# Editing a nanobody against a HicB-like antitoxin

The nanobody covered a mixed surface on its target, a bacterial HicB-like antitoxin domain-containing protein: a helix face rich in alanine and bearing a tryptophan, a neighbouring loop and strand, and an acidic patch at one edge. All structures and effects on binding described here were a model's predictions, presumably reasonable but never measured.

Target sequence: MKTLNDYMKMSYRMEIVEDKDEGGYVVSYPDLPGCITCGKTIEDAVVNAVDAKKAWIEAALEEGIEIHEPDNLEDYLQMSSTFLHC

Starting nanobody: EVQLVESGGGVVQPGGSLRLSCAASGFTFSDAPMYWYRQAAGIERELIASILKSGRPVYVDSVKGRFTISRDNSENTMYLQMNSLRAEDTGLYYCAAMDFVDDRASYYWGQGTLVTVSS

Predicted complex (target, then binder):
Amino acid sequence: MKTLNDYMKMSYRMEIVEDKDEGGYVVSYPDLPGCITCGKTIEDAVVNAVDAKKAWIEAALEEGIEIHEPDNLEDYLQMSSTFLHC
Amino acid sequence: EVQLVESGGGVVQPGGSLRLSCAASGFTFSDAPMYWYRQAAGIERELIASILKSGRPVYVDSVKGRFTISRDNSENTMYLQMNSLRAEDTGLYYCAAMDFVDDRASYYWGQGTLVTVSS
């Protein structure tokens, strides 16, 4: 069984979107549904999102809710040999 | 002590409406992002709507146009107005909240209220 520390070591992608209408930034984690927060600046939004990730995972573990694992970072960043000669 | 208590669930026919309430206590409600989830039998709990501190709602596609999330900070209560209900909306509906205190976040779940949509 994975622990909080195990999940916190995983590379969960953040999605950050500027809210042009209301101002500020909304941050979500695609692989942690419901882990959504915001901040007035991008810095505040990211700090809030990191705290939110820990809190969400802690609560999910306590409730026995399935926690999805993110895509492998290496697979995401992988480049083909044809692009290595740019 | 943080408490989230859902109410308003029941049995309704397809096409009907229900209004769910989530009464909150034990944290600064007006500062907290709030969420609605649902869980059908044999399916993992899914986020369906959220409402940020600003009052901005966010919905998943399956409920857009049918459900309306709102909050009343004077009553420490979040609502979910559900219209045009379908059989696939049947499930337990949970509210959740994120509370930021002393640079730490905590995430809380309610106990759920049952919605049954059947003919």

Residues were numbered sequentially along each chain, without an antibody scheme. Initially, binder CDR3 lay against the helix carrying target W56, CDR1 met target I36, and CDR2 reached target D19 and D21. All edits were to the binder, each step being made on and compared with the best design so far, called the reference.

## Step 1. Position 103

The edit was D to R at position 103 in CDR3, where the aspartate had grazed target D51. The variant ranked lower and was set aside. The arginine only brushed target V47 and D51, contacts that did not explain the loss.

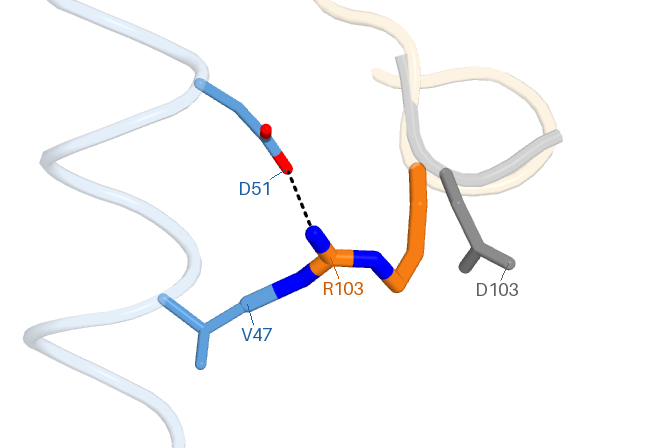
D to R at position 103 near target V47 and D51, with the old side chain gray, the new one orange and target residues blue. Here and below, any dashes link polar atoms that lie close in one sampled model; a bond that most other predictions lack is treated as absent in the text.

## Step 2. Positions 35 and 54

Y to L at position 35 in CDR1 accompanied S to Y at position 54 in CDR2. Y35 had hydrogen-bonded to the backbone of target I36, while S54 had no stable partner. The pair gave a predicted gain and became the reference. L35 rested on target G34 and Y54 on target E22. Binder L52 exchanged target C38 for I36, and binder F100 reached target T37. Added packing may have outweighed the lost bond, though neither edit was tested alone.

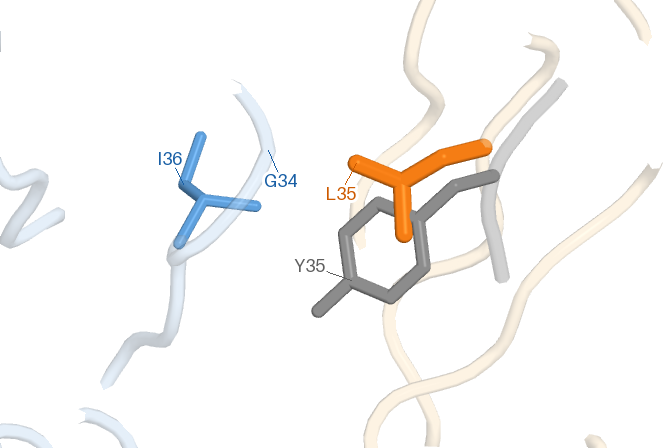
Y to L at position 35, with target G34 and I36.

## Step 3. Position 107

Y to F at position 107 altered a CDR3 ring that lay on target A55, W56 and A59 and hydrogen-bonded to the target G34 backbone. The variant was predicted to bind more tightly and was carried forward. Phenylalanine kept the helix contacts, while binder W109 gained packing and a backbone hydrogen bond at target A59. Removing the hydroxyl may have let both rings settle better against the helix.

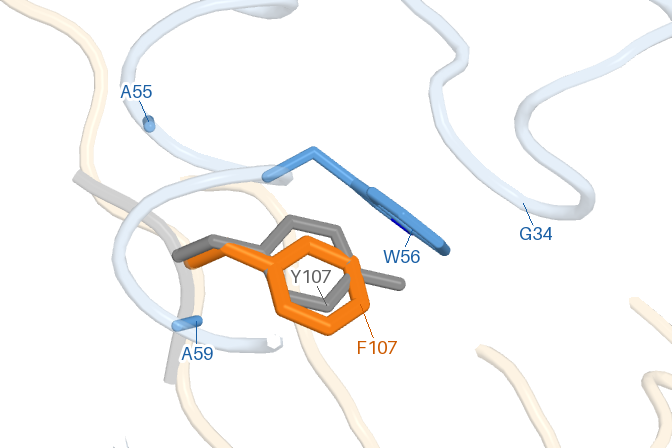
Y to F at position 107, with target G34, A55, W56 and A59.

## Step 4. Positions 56 and 107

The edits were R to G at position 56 in CDR2 and F to L at position 107. R56 had formed salt bridges with target D19 and D21, and F107 had covered the helix face. A large predicted loss left the reference unchanged. The binder could not be placed reliably, plausibly because it had lost both a charge pairing and an aromatic surface.

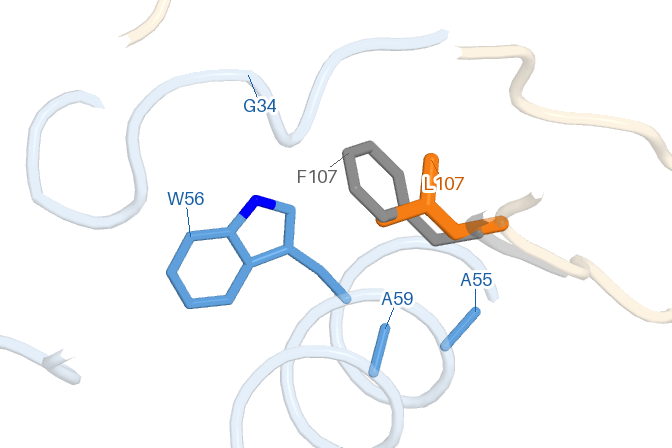
F to L at position 107, with target G34, A55, W56 and A59.

## Step 5. Positions 56 and 98

R to N at position 56 replaced the salt-bridging arginine, and M to I at position 98 replaced a CDR3 side chain lying against target C35 and A52. This design ranked far lower. Both new residues only skimmed the target, and binder W109 lost target A59. Asparagine lacks arginine's charge and branched isoleucine lacks methionine's reach, so either could have contributed.

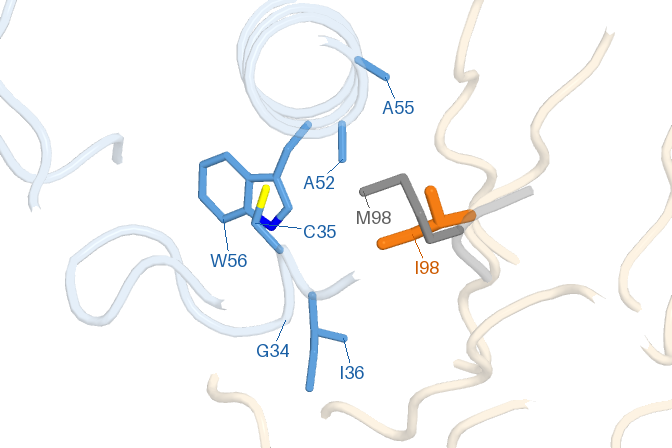
M to I at position 98, with target G34, C35, I36 and A52.

## Step 6. Position 52

L to T at position 52 changed a CDR2 residue seated on target V26 and I36. The variant was predicted to bind more weakly. Threonine made no lasting contact, and binder R104 came near the like-charged target K54. A shorter, polar side chain probably covered this hydrophobic strand surface poorly.

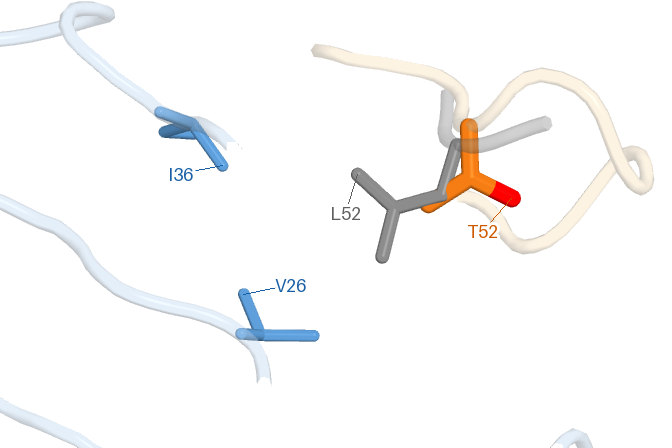
L to T at position 52, with target V26 and I36.

## Step 7. Positions 35, 56 and 106

This step combined L to G at position 35, R to N at position 56 and S to R at position 106 in CDR3. The old residues had respectively rested on target G34, paired with the acidic patch and grazed target A55. By the model, the result was far less likely to bind. G35 and N56 had no stable partners, R106 remained peripheral, and binder M98 and W109 lost target C35 and A59, respectively. Lost packing and salt bridges were the likely causes.

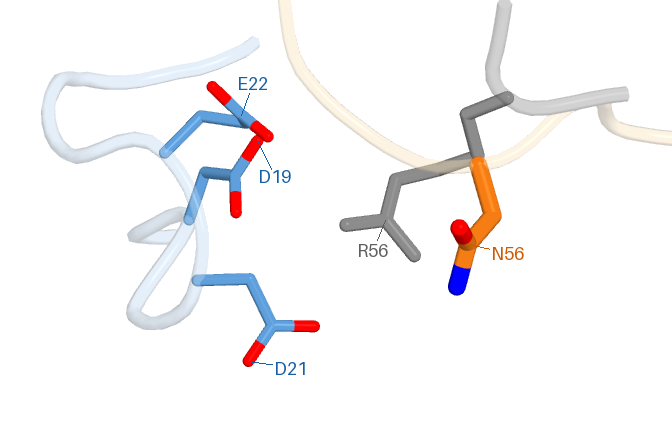
R to N at position 56, with target D19, D21 and E22.

## Step 8. Positions 52, 56 and 98

L to A at position 52, R to H at position 56 and M to V at position 98 altered the respective partners of target V26 and I36, D19 and D21, and C35 and A52. The predicted loss was large. The binder adopted a different pose in which the new residues made only glancing contacts, suggesting that the shortened side chains could not hold the original arrangement.

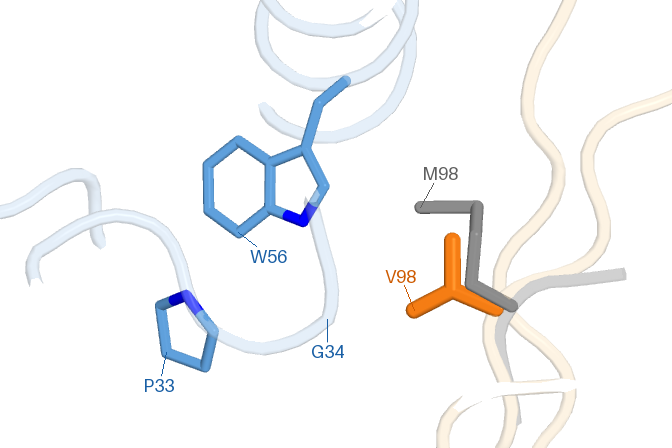
M to V at position 98 near target P33, G34 and W56, with the old binder laid onto the new pose.

## Step 9. Positions 100 and 107

Within CDR3, F to L at position 100 joined F to H at position 107. F100 had lain against target T37 and N48, and F107 against target A55, W56 and A59. The variant ranked far lower. No dependable pose emerged, perhaps because leucine offered less surface and histidine was too polar for the helix face.

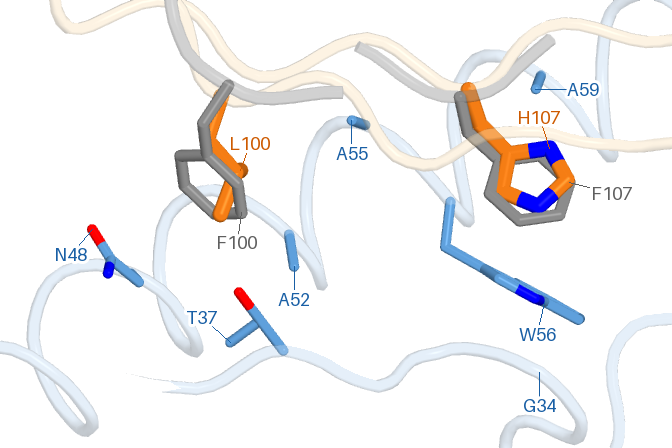
F to L at position 100 and F to H at position 107, with target T37, N48, A55, W56 and A59.

## Step 10. Positions 33, 54 and 103

The edits were P to S at position 33 in CDR1, Y to I at position 54 and D to I at position 103. Binder P33 had contacted target I36, Y54 had contacted target E22, and D103 had brushed target D51. Binding was predicted to be much weaker. The isoleucines kept similar contacts, but S33 scarcely reached target I36 and binder W109 lost its hydrogen bond to target A59. Reduced strand coverage was one possible cause.

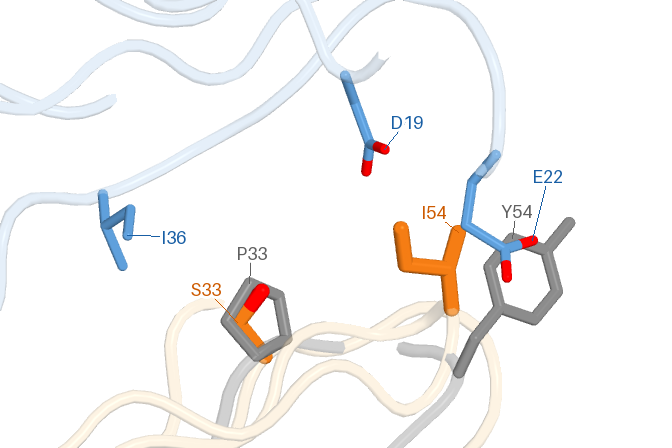
P to S at position 33 and Y to I at position 54, with target D19, E22 and I36.

## Step 11. Position 104

R to K at position 104 changed a CDR3 residue in light contact with target D51. The variant ranked about the same, and the reference stood. Lysine preserved the charge and the marginal contact, which probably explained the tolerance.

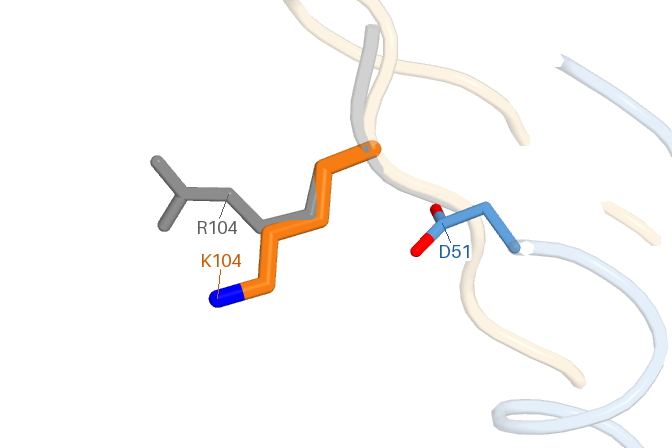
R to K at position 104, with target D51.

## Step 12. Positions 104 and 107

R to K at position 104, beside target D51, was paired with F to Y at position 107, on the helix face. A predicted loss followed. Tyrosine regained its bond to the target G34 backbone, but binder M98 lost target C35 and binder W109 lost target A59. Since the lysine alone had been neutral, the hydroxyl was the likely cause, consistent with step 3.

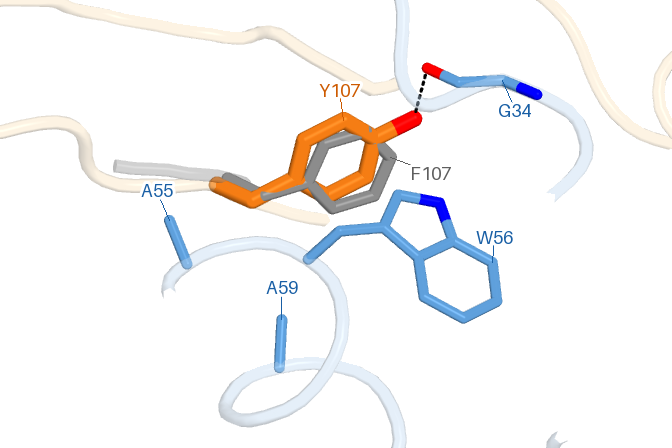
F to Y at position 107, with target G34, A55, W56 and A59.

## Step 13. Positions 52, 54 and 107

L to T at position 52, Y to D at position 54 and F to Y at position 107 replaced residues touching, respectively, target V26 and I36, target E22, and the helix face. The model judged this design far less likely to bind and could not place it with confidence. T52 and Y107 had already been disfavored, and D54 may have added repulsion from target E22.

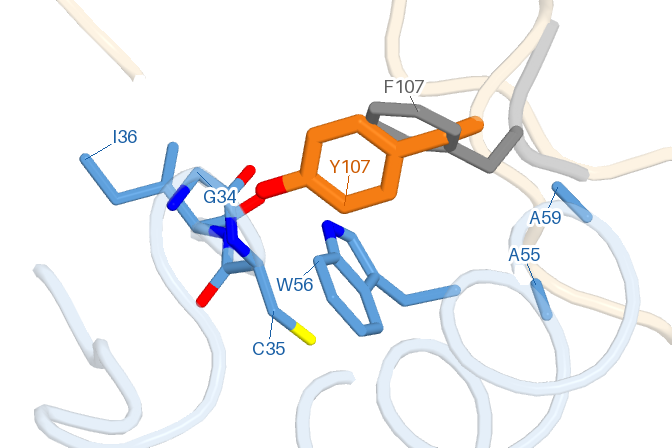
F to Y at position 107 near target G34, A55, W56 and A59, with the variant laid onto the earlier design's pose.

## Step 14. Position 107

F to W at position 107 enlarged the ring on target A55, W56 and A59. It produced a large predicted loss. Tryptophan kept those contacts and added target G34, but binder M98 lost target C35 and binder W109 lost target A59. The extra bulk probably displaced these neighbours.

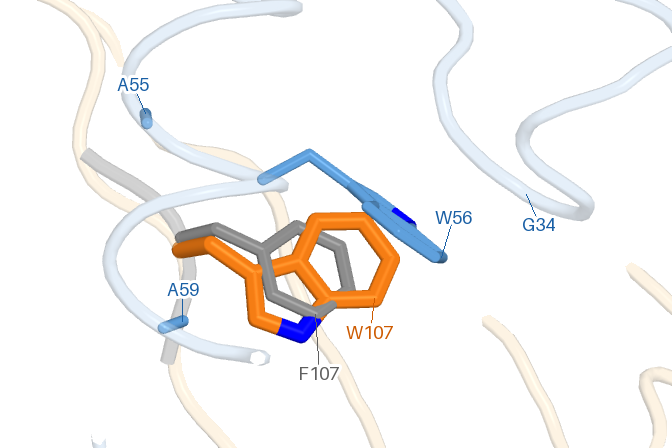
F to W at position 107, with target G34, A55, W56 and A59.

## Step 15. Positions 100 and 107

F to Q at position 100 replaced the ring on target T37 and N48, and F to L at position 107 replaced the ring on the helix face. The design ranked far lower. Q100 hydrogen-bonded to target T37 and the N48 backbone, but L107 missed target A55 and binder W109 lost target A59. The new polar bonds apparently could not compensate for reduced packing.

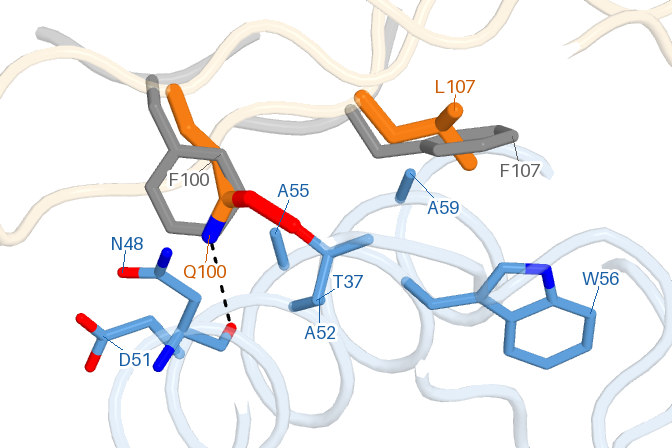
F to Q at position 100 and F to L at position 107, with target T37, N48, A55, W56 and A59.

## Step 16. Positions 33, 54 and 103

The edits were P to F at position 33, Y to M at position 54 and D to S at position 103. The old residues had respectively touched target I36, E22 and, faintly, D51. This variant was predicted to bind more tightly and became the reference. F33 spanned target I36, T37 and C38. The backbones of binder K53 and M54 hydrogen-bonded to target E22, which binder L52 now also touched, and binder M98 reached target W56. Broader strand coverage and a better seated CDR2 may both have helped, although no edit was isolated.

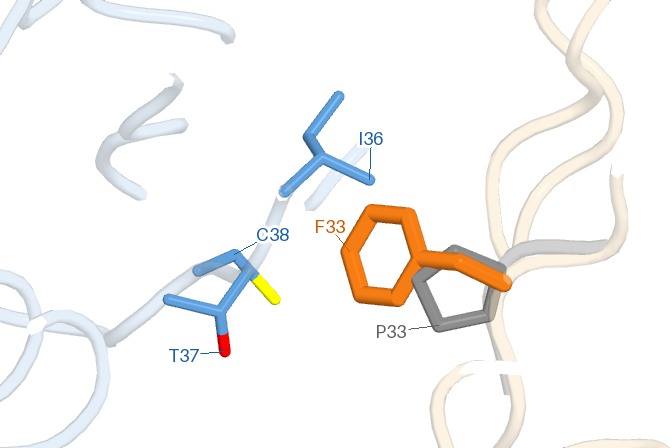
P to F at position 33, with target I36, T37 and C38.

## Step 17. Positions 52, 53 and 56

CDR2 received L to V at position 52, K to V at position 53 and R to K at position 56. L52 had contacted target E22 and I36, the K53 backbone had bonded to target E22, and R56 had paired with target D19 and D21. The predicted loss was large, and the reference stood. With no reliable pose, the cause was uncertain, but retaining a positive charge at position 56 was not enough in this combination.

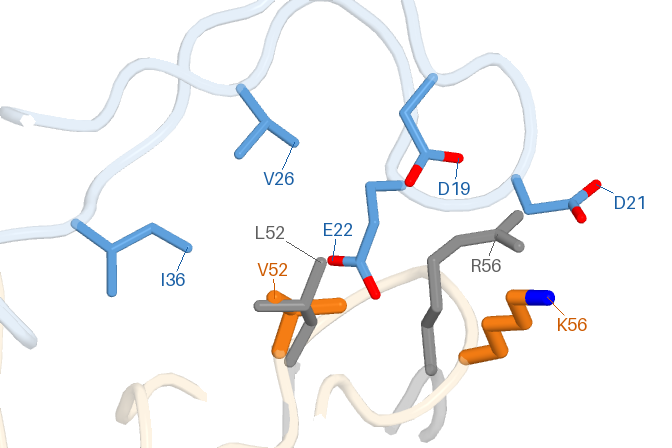
R to K at position 56 and L to V at position 52 near target D19, D21, E22, V26 and I36, with the variant laid onto the earlier design's pose.

## The best design and what the predictions favored

The step 16 design was best overall and ranked far higher than the start, with a confidently modelled interface. It carried F33, L35, M54, S103 and F107.

Final nanobody: EVQLVESGGGVVQPGGSLRLSCAASGFTFSDAFMLWYRQAAGIERELIASILKMGRPVYVDSVKGRFTISRDNSENTMYLQMNSLRAEDTGLYYCAAMDFVDSRASFYWGQGTLVTVSS

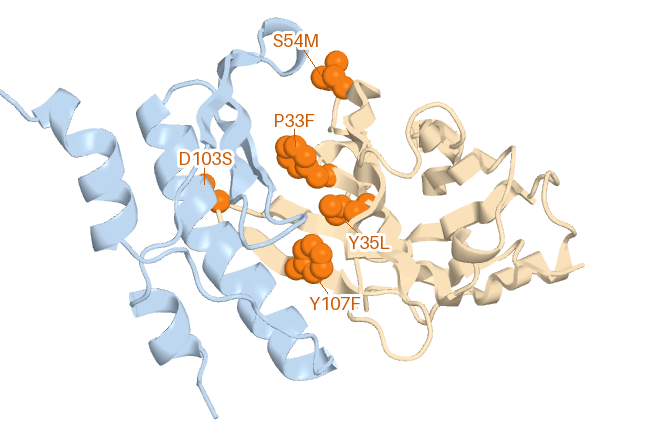
The final complex, with the target pale blue, the binder pale orange and side chains that differ from the start as orange spheres.

The predictions favored closely fitted hydrophobic coverage. On the target helix, this meant phenylalanine at binder position 107, flanked by M98, F100 and W109. On the strands and adjoining loop, it meant leucine at binder position 52 and, on the evidence of combined edits only, F33 and L35. Unedited framework residues Y37, R45 and L47 added further contacts. The acidic patch was best met by binder R56 and CDR2 backbone hydrogen bonds. Every design lacking R56 ranked far lower, though each also carried other edits.

The predictions disfavored tyrosine or tryptophan at binder position 107, threonine at 52, arginine at 103, and combinations that shortened the main contact residues. Side-chain hydrogen bonds gained at the expense of neighbouring packing brought no predicted benefit.